# Nanobody substitutions against a bacterial DUF4911 domain-containing protein

Target, a bacterial DUF4911 domain-containing protein: MKFLTTFKISKGFDGWLQLIDDLQPYMDKYGYKMLFASTNDDETVVYDLGEANDPDMAMKMLSEPDVINMRKEAGVDLESQEVLSTISKHKIW

Starting nanobody, numbered sequentially along the chain: DVQLVESGGGLVQPGGSLRLSCAASGFIKSIKEMGWFRQAPGKEREFIGAIMISIDFAYYAVSEKGRFTISRDNSKNTLYLQMNSLRPEDTAVYYCAAARRFVFSPSPSRYDYWGQGTLVTVSS

Computed backbone of the complex, before any changes:
């Protein structure tokens, strides 16, 4: 199942990309895959497309204390997060 | 302000089914997620599942997957919990909760509003 999400960041997009690399062991463990990510001109908002094998396991991953702390330290504003839609199909040219 | 009122609790035999309701009133347009929790005597509140209102998407505690279903009636501002194949260990007070922010978490501390609860007893 794929989710289109948005959230605010305070430490720029490259800092967030480093967070995603650091989260790879957790993403592997919980069956989550980042398919696409983008940011606005001043790098204060992320729009991403992620794929979860099981959304309930994705919730468990995001609830891990270490994951919560890593996202906060990377500048993610956890309260700003929204799921914009579930996604059935995607294509990149 | 938001008020939540649970109903539909009661005594049910093992293997039975029960549907709980949670009526929401007040400033409900601010609510982004609603969820169900339960608390057995001497235990902490346990997350059952929740629904993201804007996209009508339900998610559940892994342990409860398959027996319990969350739905809502947007015309009545009512959240439902359908519980099937009930067991004595499901005996608890069941709570409805609501949040003004994105939650996607089993943590009760992420929820802003709570109902008073409805008792479900599963016993022969």
């Amino acid at each position: 199942m794929k989710f289109l999400t948005t959230f605010k960041i305070s430490k720029g997009f490259d800092g967030w990309l480093q967070l995603i690399d650091d989260l790879q062991p957790y993403m592997d463990k919980y069956g989550y895959k980042m398919l696409f990510a983008s940011t606005n001109d001043d790098e204060t908002v992320v729009y991403d497309l992620g794929e979860a094998n099981d959304p309930d396991m994705a919730m468990k991953m995001l609830s891990e204390p270490d994951v919560i702390n890593m996202r906060k330290e990377a500048g993610v504003d956890l309260e700003s997060q929204e799921v914009l839609s579930t996604i059935s199909k995607h294509k990149i040219w | 302000d938001v008020q939540l009122v649970e109903s539909g609790g009661g005594l049910v035999q093992p293997g039975g089914s029960l549907r709980l309701s949670c009526a929401a009133s007040g400033f409900i347009k601010s609510i982004k997620e609603m969820g169900w929790f339960r608390q057995a005597p001497g235990k902490e509140r346990e997350f059952i599942g929740a629904i993201m209102i804007s996209i009508d998407f339900a998610y559940y505690a892994v342990s409860e997957k398959g027996r319990f279903t969350i739905s809502r009636d947007n015309s009545k501002n009512t959240l439902y919990l359908q519980m099937n194949s009930l067991r004595p260990e499901d005996t608890a007070v069941y709570y409805c909760a609501a949040a003004r922010r994105f939650v996607f978490s089993p943590s009760p501390s992420r929820y802003d509003y709570w109902g008073q609860g409805t008792l479900v007893t599963v016993s022969s």

All structures and binding effects described here are computed predictions, not laboratory measurements.

## Ser105Tyr

Ser105, in the binder's CDR3, only grazes target Met59 and Ser63. With tyrosine there, the candidate ranks far worse than the starting design, which remains the incumbent. The model finds no reliable placement for this binder, possibly because the ring cannot fit so close to the target helix.

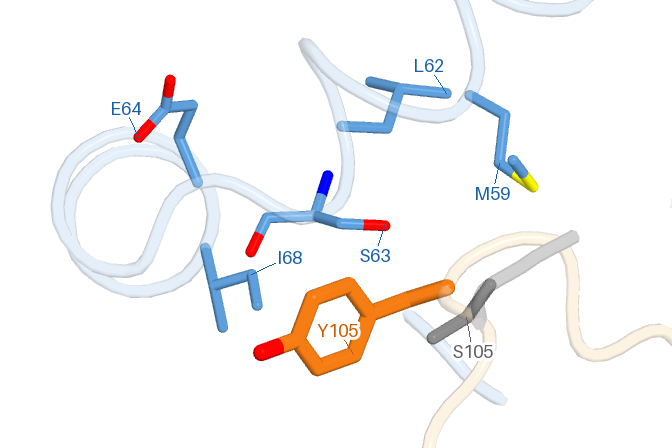
Ser105Tyr laid onto the earlier pose near target Met59 and Ser63, with the old side chain gray, the new one orange and target residues blue. Here and below, any dashes link polar atoms that lie close in one sampled model; the text follows the consensus of the predictions, so the two can differ.

## Met52Trp and Phe57Asp

In CDR2, Met52 rests on target Val83, and Phe57 on target Met1, Phe3 and Pro55. Changing them to tryptophan and aspartate is predicted to impair binding. The pose shifts: Trp52 meets target Met1, Phe3 and Thr86, while Asp57 scarcely reaches Met1. A carboxylate probably suits this nonpolar patch poorly, though the bulky tryptophan may share the blame.

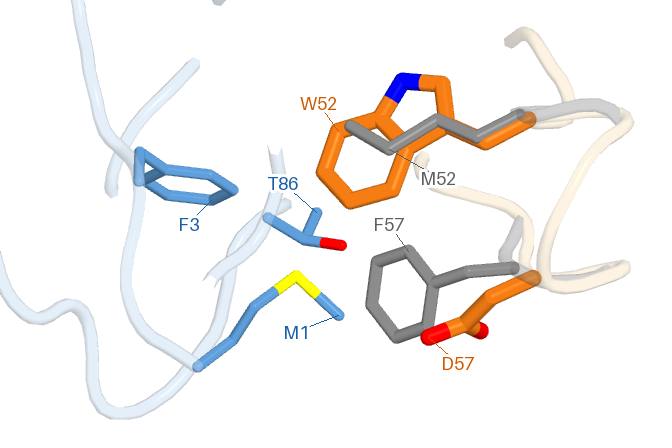
Met52Trp and Phe57Asp near target Met1, Phe3 and Thr86, with the old binder laid onto the new pose.

## Arg101Lys and Phe102Met

In CDR3, Arg101 forms a salt bridge with target Glu79, and Phe102 lies against target Gln81 and Val83. With lysine and methionine in their places, predicted affinity increases, and this candidate becomes the incumbent.

Lys101 lies against target Glu82, which loses its salt bridge to binder Lys32. Met102 touches target Val83 and adds a hydrogen bond between their backbones, while binder Phe104 gains contact with target Pro55 and Val83. Closer pairing with the target strand may explain the gain, but neither substitution can be credited alone.

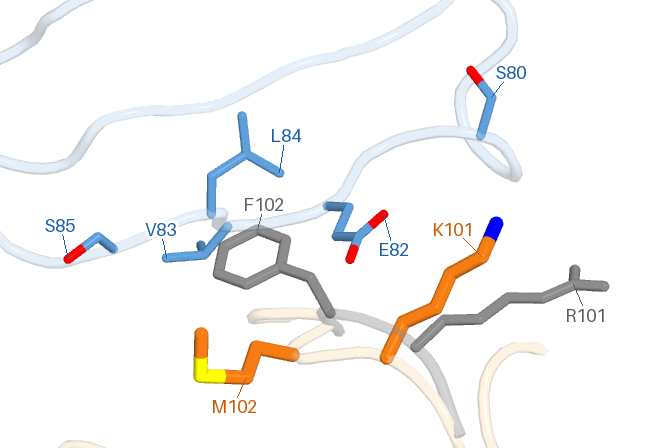
Arg101Lys and Phe102Met near target Glu82 and Val83, with the old binder laid onto the new pose.

## Phe57Leu

Leucine replaces the CDR2 ring that covers target Met1, Phe3 and Pro55. The candidate ranks better, so Leu57 is carried forward. It touches the same residues, leaving the gain unexplained by contacts; perhaps a smaller hydrophobic group fits more comfortably.

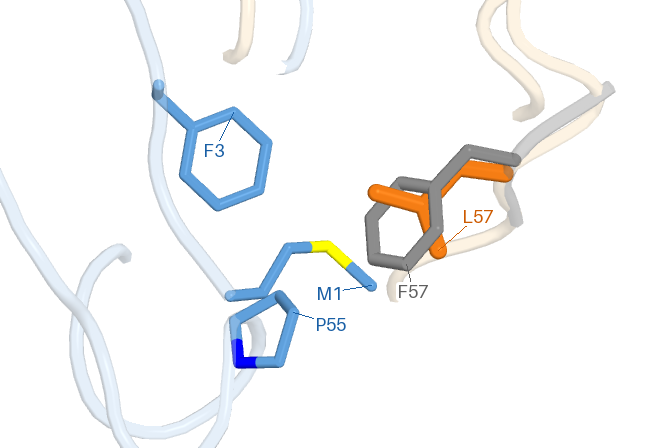
Phe57Leu beside target Met1, Phe3 and Pro55.

## Phe104Arg

Binder Phe104 sits among target Pro55, Ala58, Met59, Leu62 and Val83, with a backbone hydrogen bond to Gln81. Arginine sharply decreases predicted affinity. It keeps that bond and contact with Met59 and Val83 but loses the rest, and binder Phe47 parts from Met59. The likely cost is placing a charge in a hydrophobic pocket between helix and strand.

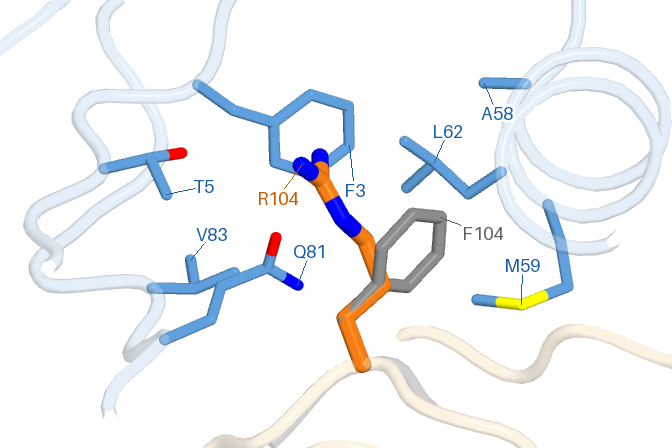
Phe104Arg among target Ala58, Met59, Leu62, Gln81 and Val83.

## Arg110Thr

Arg110 in CDR3 makes a salt bridge with target Glu79 and hydrogen bonds to the backbone of Glu79 and Gln81. Substituting threonine is expected to hurt, and the incumbent stands. Thr110 still touches Glu79, now joined by binder Ser109, but the short, neutral side chain apparently cannot replace arginine's polar interactions.

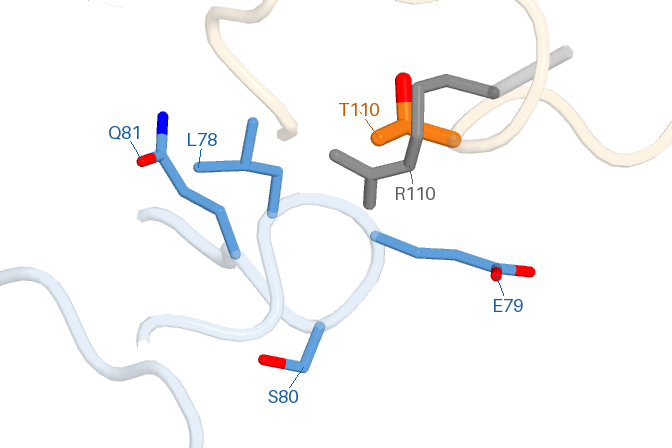
Arg110Thr near target Glu79 and Gln81.

## Ile55Val

Ile55 in CDR2, which contacts target Thr86 in the incumbent, is shortened to valine. This is predicted to improve binding, and the substitution is kept. Val55 touches target Ser85 as well as Thr86, suggesting that the smaller branched side chain settles more easily against the strand.

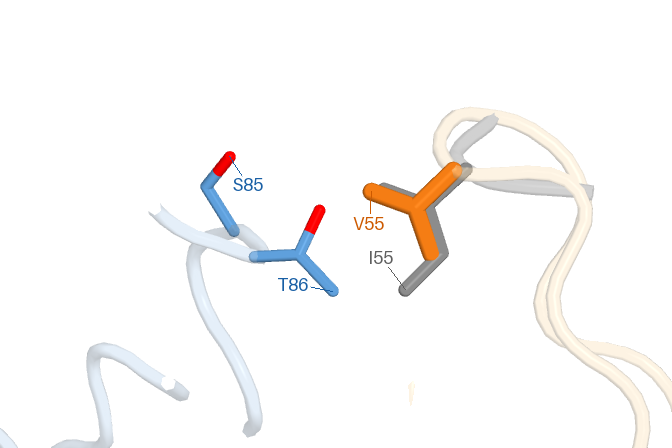
Ile55Val beside target Ser85 and Thr86.

## Ser107Leu

Ser107 in CDR3 has no consistent contact with the target. With leucine there, the candidate is less likely to bind, by the model, and is set aside. Leu107 only brushes target Glu79, and binder Val55 loses target Ser85. In this setting, the added hydrophobic group seems to find no nonpolar partner.

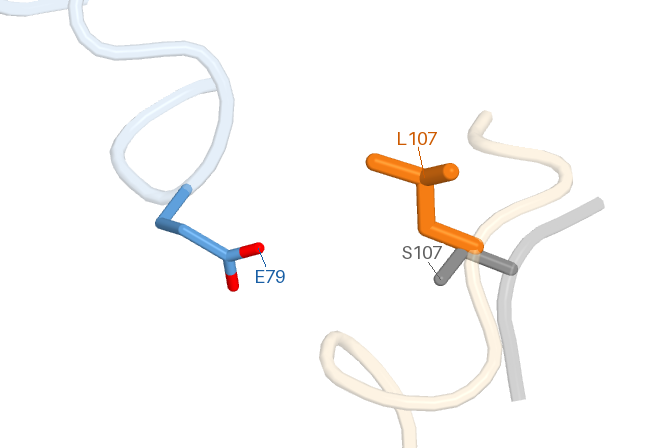
Ser107Leu near target Glu79.

## Leu57Phe and Tyr59Lys

Binder Leu57, now against target Met1 and Phe3, returns to phenylalanine, while binder Tyr59, against target Met59, becomes lysine. The pair ranks far worse. Phe57 adds target Pro55 and Lys59 still reaches Met59, although binder Val55 loses target Ser85, so the contacts explain little. Undoing the earlier leucine substitution probably costs something, and a charge beside methionine may cost more.

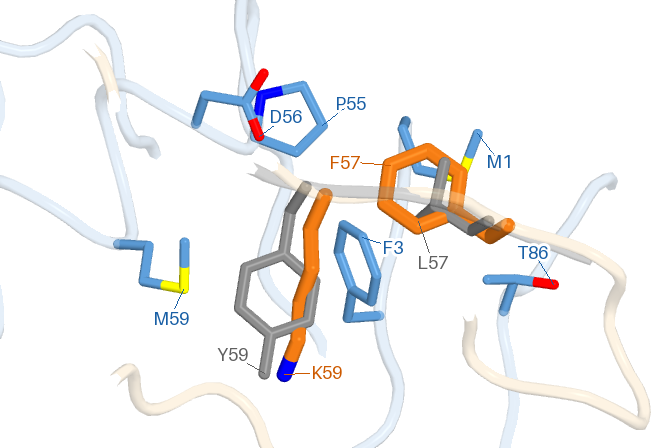
Leu57Phe and Tyr59Lys near target Met1, Phe3, Pro55 and Met59.

## Arg110Ala

Alanine replaces the binder arginine that bonds to target Glu79 and Gln81. Predicted affinity decreases, leaving the incumbent in place. Ala110 makes no lasting contact, and binder Val55 loses target Ser85. Binder Val103 and Phe104 gain backbone hydrogen bonds to Gln81, but these alone seem not to repay the lost arginine interactions.

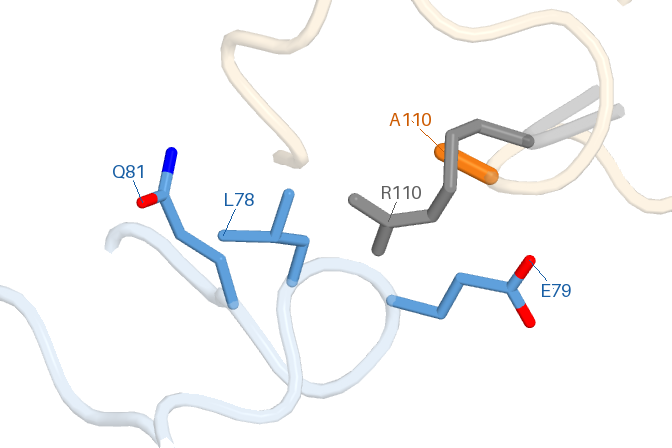
Arg110Ala near target Leu78, Glu79 and Gln81.

## Val55Thr and Lys101His

Binder Val55 lies on target Ser85 and Thr86, and binder Lys101 on target Glu82. Together, threonine and histidine at these positions are expected to hurt. Thr55 keeps only Thr86, His101 adds a hydrogen bond to Glu82, and binder Phe104 loses target Val83. Either looser packing or less positive charge beside the glutamate could be responsible.

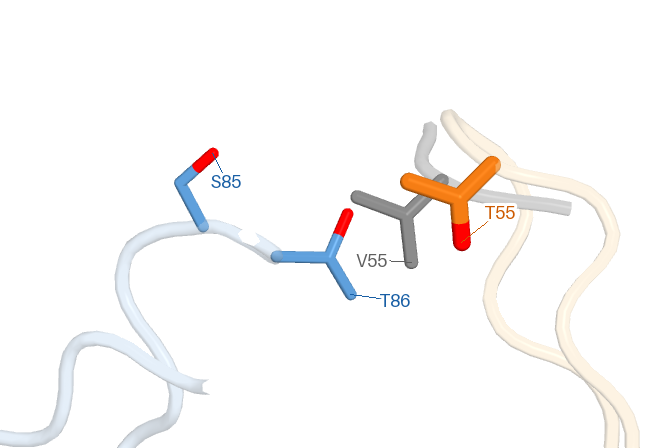
Val55Thr beside target Ser85 and Thr86.

## Ser107Leu and Arg110Ala

This candidate combines leucine for Ser107, which has no regular target partner, with alanine for Arg110, which bonds to target Glu79 and Gln81. It ranks better and becomes the incumbent, although each substitution ranks worse alone.

Leu107 now rests on target Leu78, and binder Pro106 reaches target Leu62. As with Arg110Ala alone, Ala110 has no stable contact, and binder Val103 and Phe104 gain backbone hydrogen bonds to Gln81. Binder Val55 and Phe104 lose target Ser85 and Val83, respectively. Removing arginine plausibly lets the loop settle where leucine can reach a hydrophobic partner, which in turn compensates for the lost salt bridge.

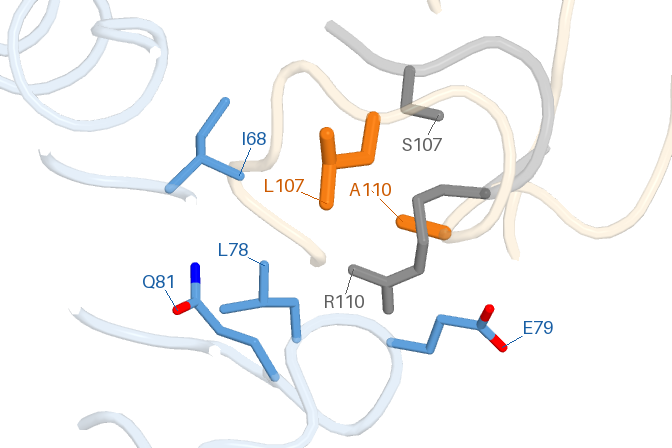
Ser107Leu and Arg110Ala near target Leu78, Glu79 and Gln81.

## Tyr59Trp

Binder Tyr59, lying against target Met59, is enlarged to tryptophan. Predicted affinity is essentially unchanged, and tyrosine stays. Trp59 covers target Pro55 as well as Met59, and binder Lys65 forms salt bridges with target Asp54 and Asp56, while binder Val55 loses target Thr86. The site appears to accept either aromatic ring.

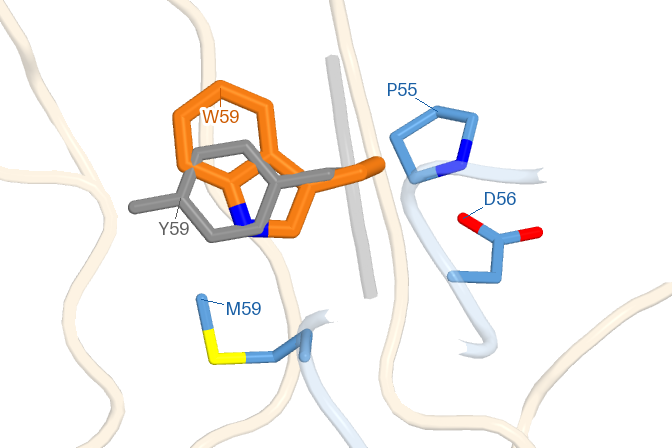
Tyr59Trp beside target Pro55, Asp56 and Met59.

## Val103Glu and Pro106Ile

In CDR3, Val103 makes a backbone hydrogen bond to target Gln81, and Pro106 sits against target Met59, Leu62 and Ser63. Introducing glutamate and isoleucine is predicted to impair binding severely. Glu103 loses the bond, Ile106 loses Leu62, and binder Phe47 leaves Met59. The new charge may be repelled by the target's acidic stretch, or the loop may need proline's rigidity; this pair cannot separate the two.

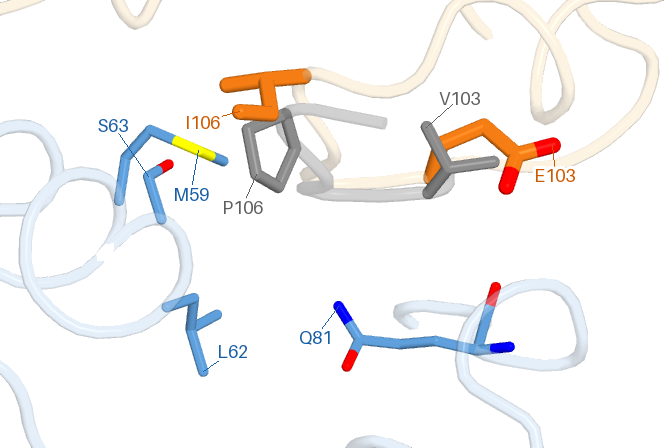
Val103Glu and Pro106Ile near target Met59, Leu62, Ser63 and Gln81.

## Lys101Val and Phe104Ser

Binder Lys101 now bonds to the backbone of target Glu79 and Ser80 and touches Glu82, while binder Phe104 nestles among target Pro55, Ala58, Met59 and Leu62. With valine and serine, the candidate is far less likely to bind, by the model. Val101 merely rests on Glu79, and Ser104 makes only glancing contacts. Emptying the pocket is a plausible cause, though the lost lysine bonds may also matter.

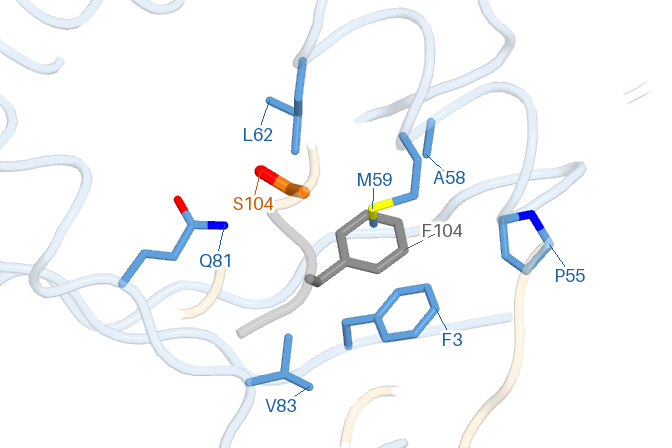
Phe104Ser among target Pro55, Ala58, Met59 and Leu62.

## Met52Arg

Arginine replaces the CDR2 methionine that rests on target Val83. Predicted affinity decreases steeply. Arg52 trades Val83 for a hydrogen bond to target Thr86, while binder Val55 loses Thr86 and binder Leu57 loses target Phe3. The charged group seems to disturb hydrophobic packing across CDR2.

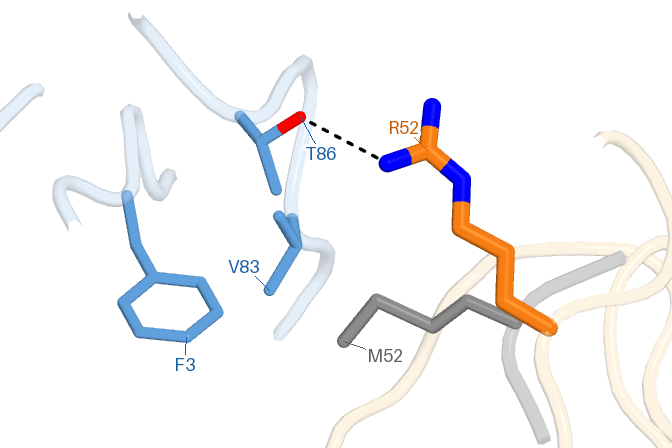
Met52Arg near target Phe3, Val83 and Thr86.

## Lys101Arg and Phe104Met

Binder Lys101, beside target Glu79, Ser80 and Glu82, becomes arginine, and Phe104, against the target helix from Pro55 to Leu62, becomes methionine. The candidate ranks worse. Arg101 keeps Glu82 and bonds to the backbone of target Glu79 and Gln81. Met104 touches target Phe3, Pro55 and Met59 but misses Ala58 and Leu62. Methionine may fill the pocket less well than a ring, although its effect is not isolated.

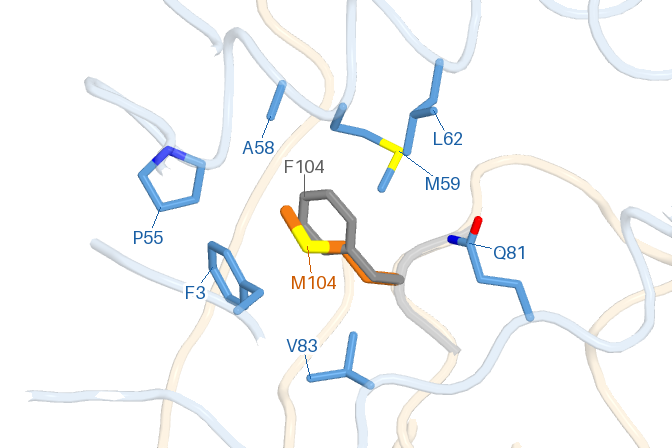
Phe104Met among target Phe3, Pro55, Ala58, Met59 and Leu62.

## Lys101Tyr

Tyrosine replaces the binder lysine that touches target Glu82 and bonds to the backbone of Glu79 and Ser80. The substitution is expected to hurt. Tyr101 retains only the Glu82 contact, suggesting that a flexible, positive hydrogen bond donor better suits this acidic segment.

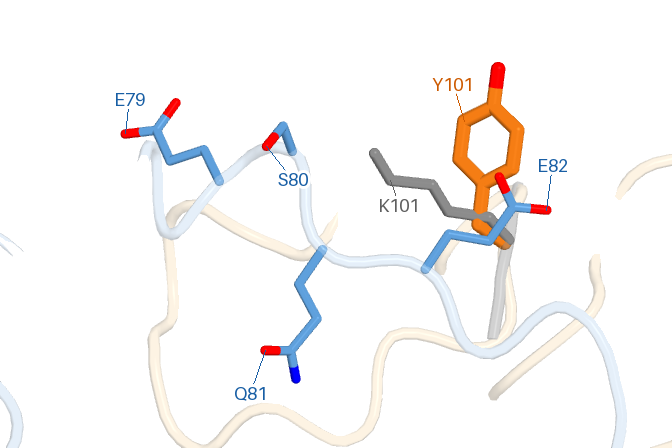
Lys101Tyr near target Glu79, Ser80 and Glu82.

## Val103Thr and Ser105Thr

Binder Val103 has a backbone hydrogen bond to target Gln81, and binder Ser105 lightly touches target Met59. With threonine at both positions, the candidate ranks about the same, and the incumbent is retained. Thr103 preserves the backbone bond, and Thr105 adds a hydrogen bond to Gln81. That addition may bring little because it replaces a bond to water.

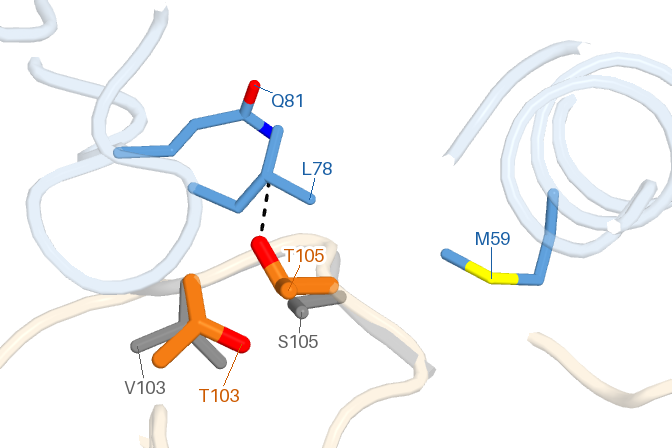
Val103Thr and Ser105Thr near target Met59, Leu78 and Gln81.

## The resulting design

The best design carries Ile55Val, Phe57Leu, Arg101Lys, Phe102Met, Ser107Leu and Arg110Ala. It ranks far better than the start, and its interface is predicted with confidence.

Its sequence: DVQLVESGGGLVQPGGSLRLSCAASGFIKSIKEMGWFRQAPGKEREFIGAIMISVDLAYYAVSEKGRFTISRDNSKNTLYLQMNSLRPEDTAVYYCAAARKMVFSPLPSAYDYWGQGTLVTVSS

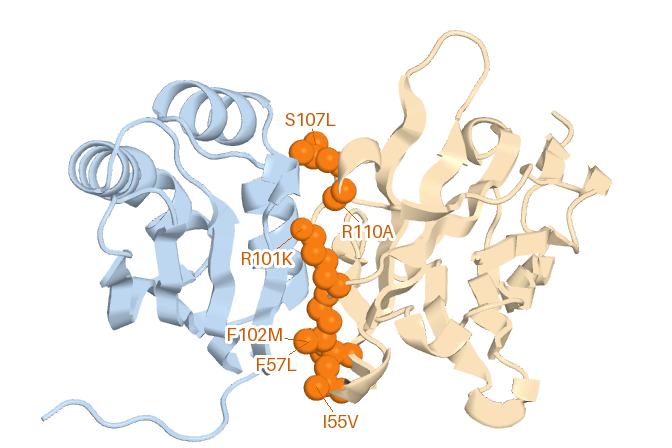
The whole final complex, with the target pale blue, the binder pale orange and side chains that differ from the start as orange spheres.

## What this target wants from a binder

The predictions favor hydrophobic coverage of the target helix around Met59. Binder Phe104 is central, supported by Pro106, framework Phe47 and an aromatic residue at position 59. On the neighbouring target strands, they favor moderately sized nonpolar side chains from CDR2: Met52 on target Val83, Val55 on Thr86, and Leu57 on Met1 and Phe3.

Along target Glu79 to Val83, the favored CDR3 relies largely on hydrogen bonds involving backbone atoms, made by Lys101, Met102, Val103 and Phe104. Binder Leu107 adds contact with target Leu78, but helps only alongside Ala110, so those substitutions belong together.

The predictions argue against arginine at binder positions 52 and 104, and against tyrosine at 101 or at 105, where small serine and threonine both fit. Charges at 57, 59 and 103 and the loss of Pro106 also look unfavorable, though that evidence comes only from paired substitutions. Extra salt bridges or hydrogen bonds do not reliably raise predicted affinity, especially when nonpolar packing is lost.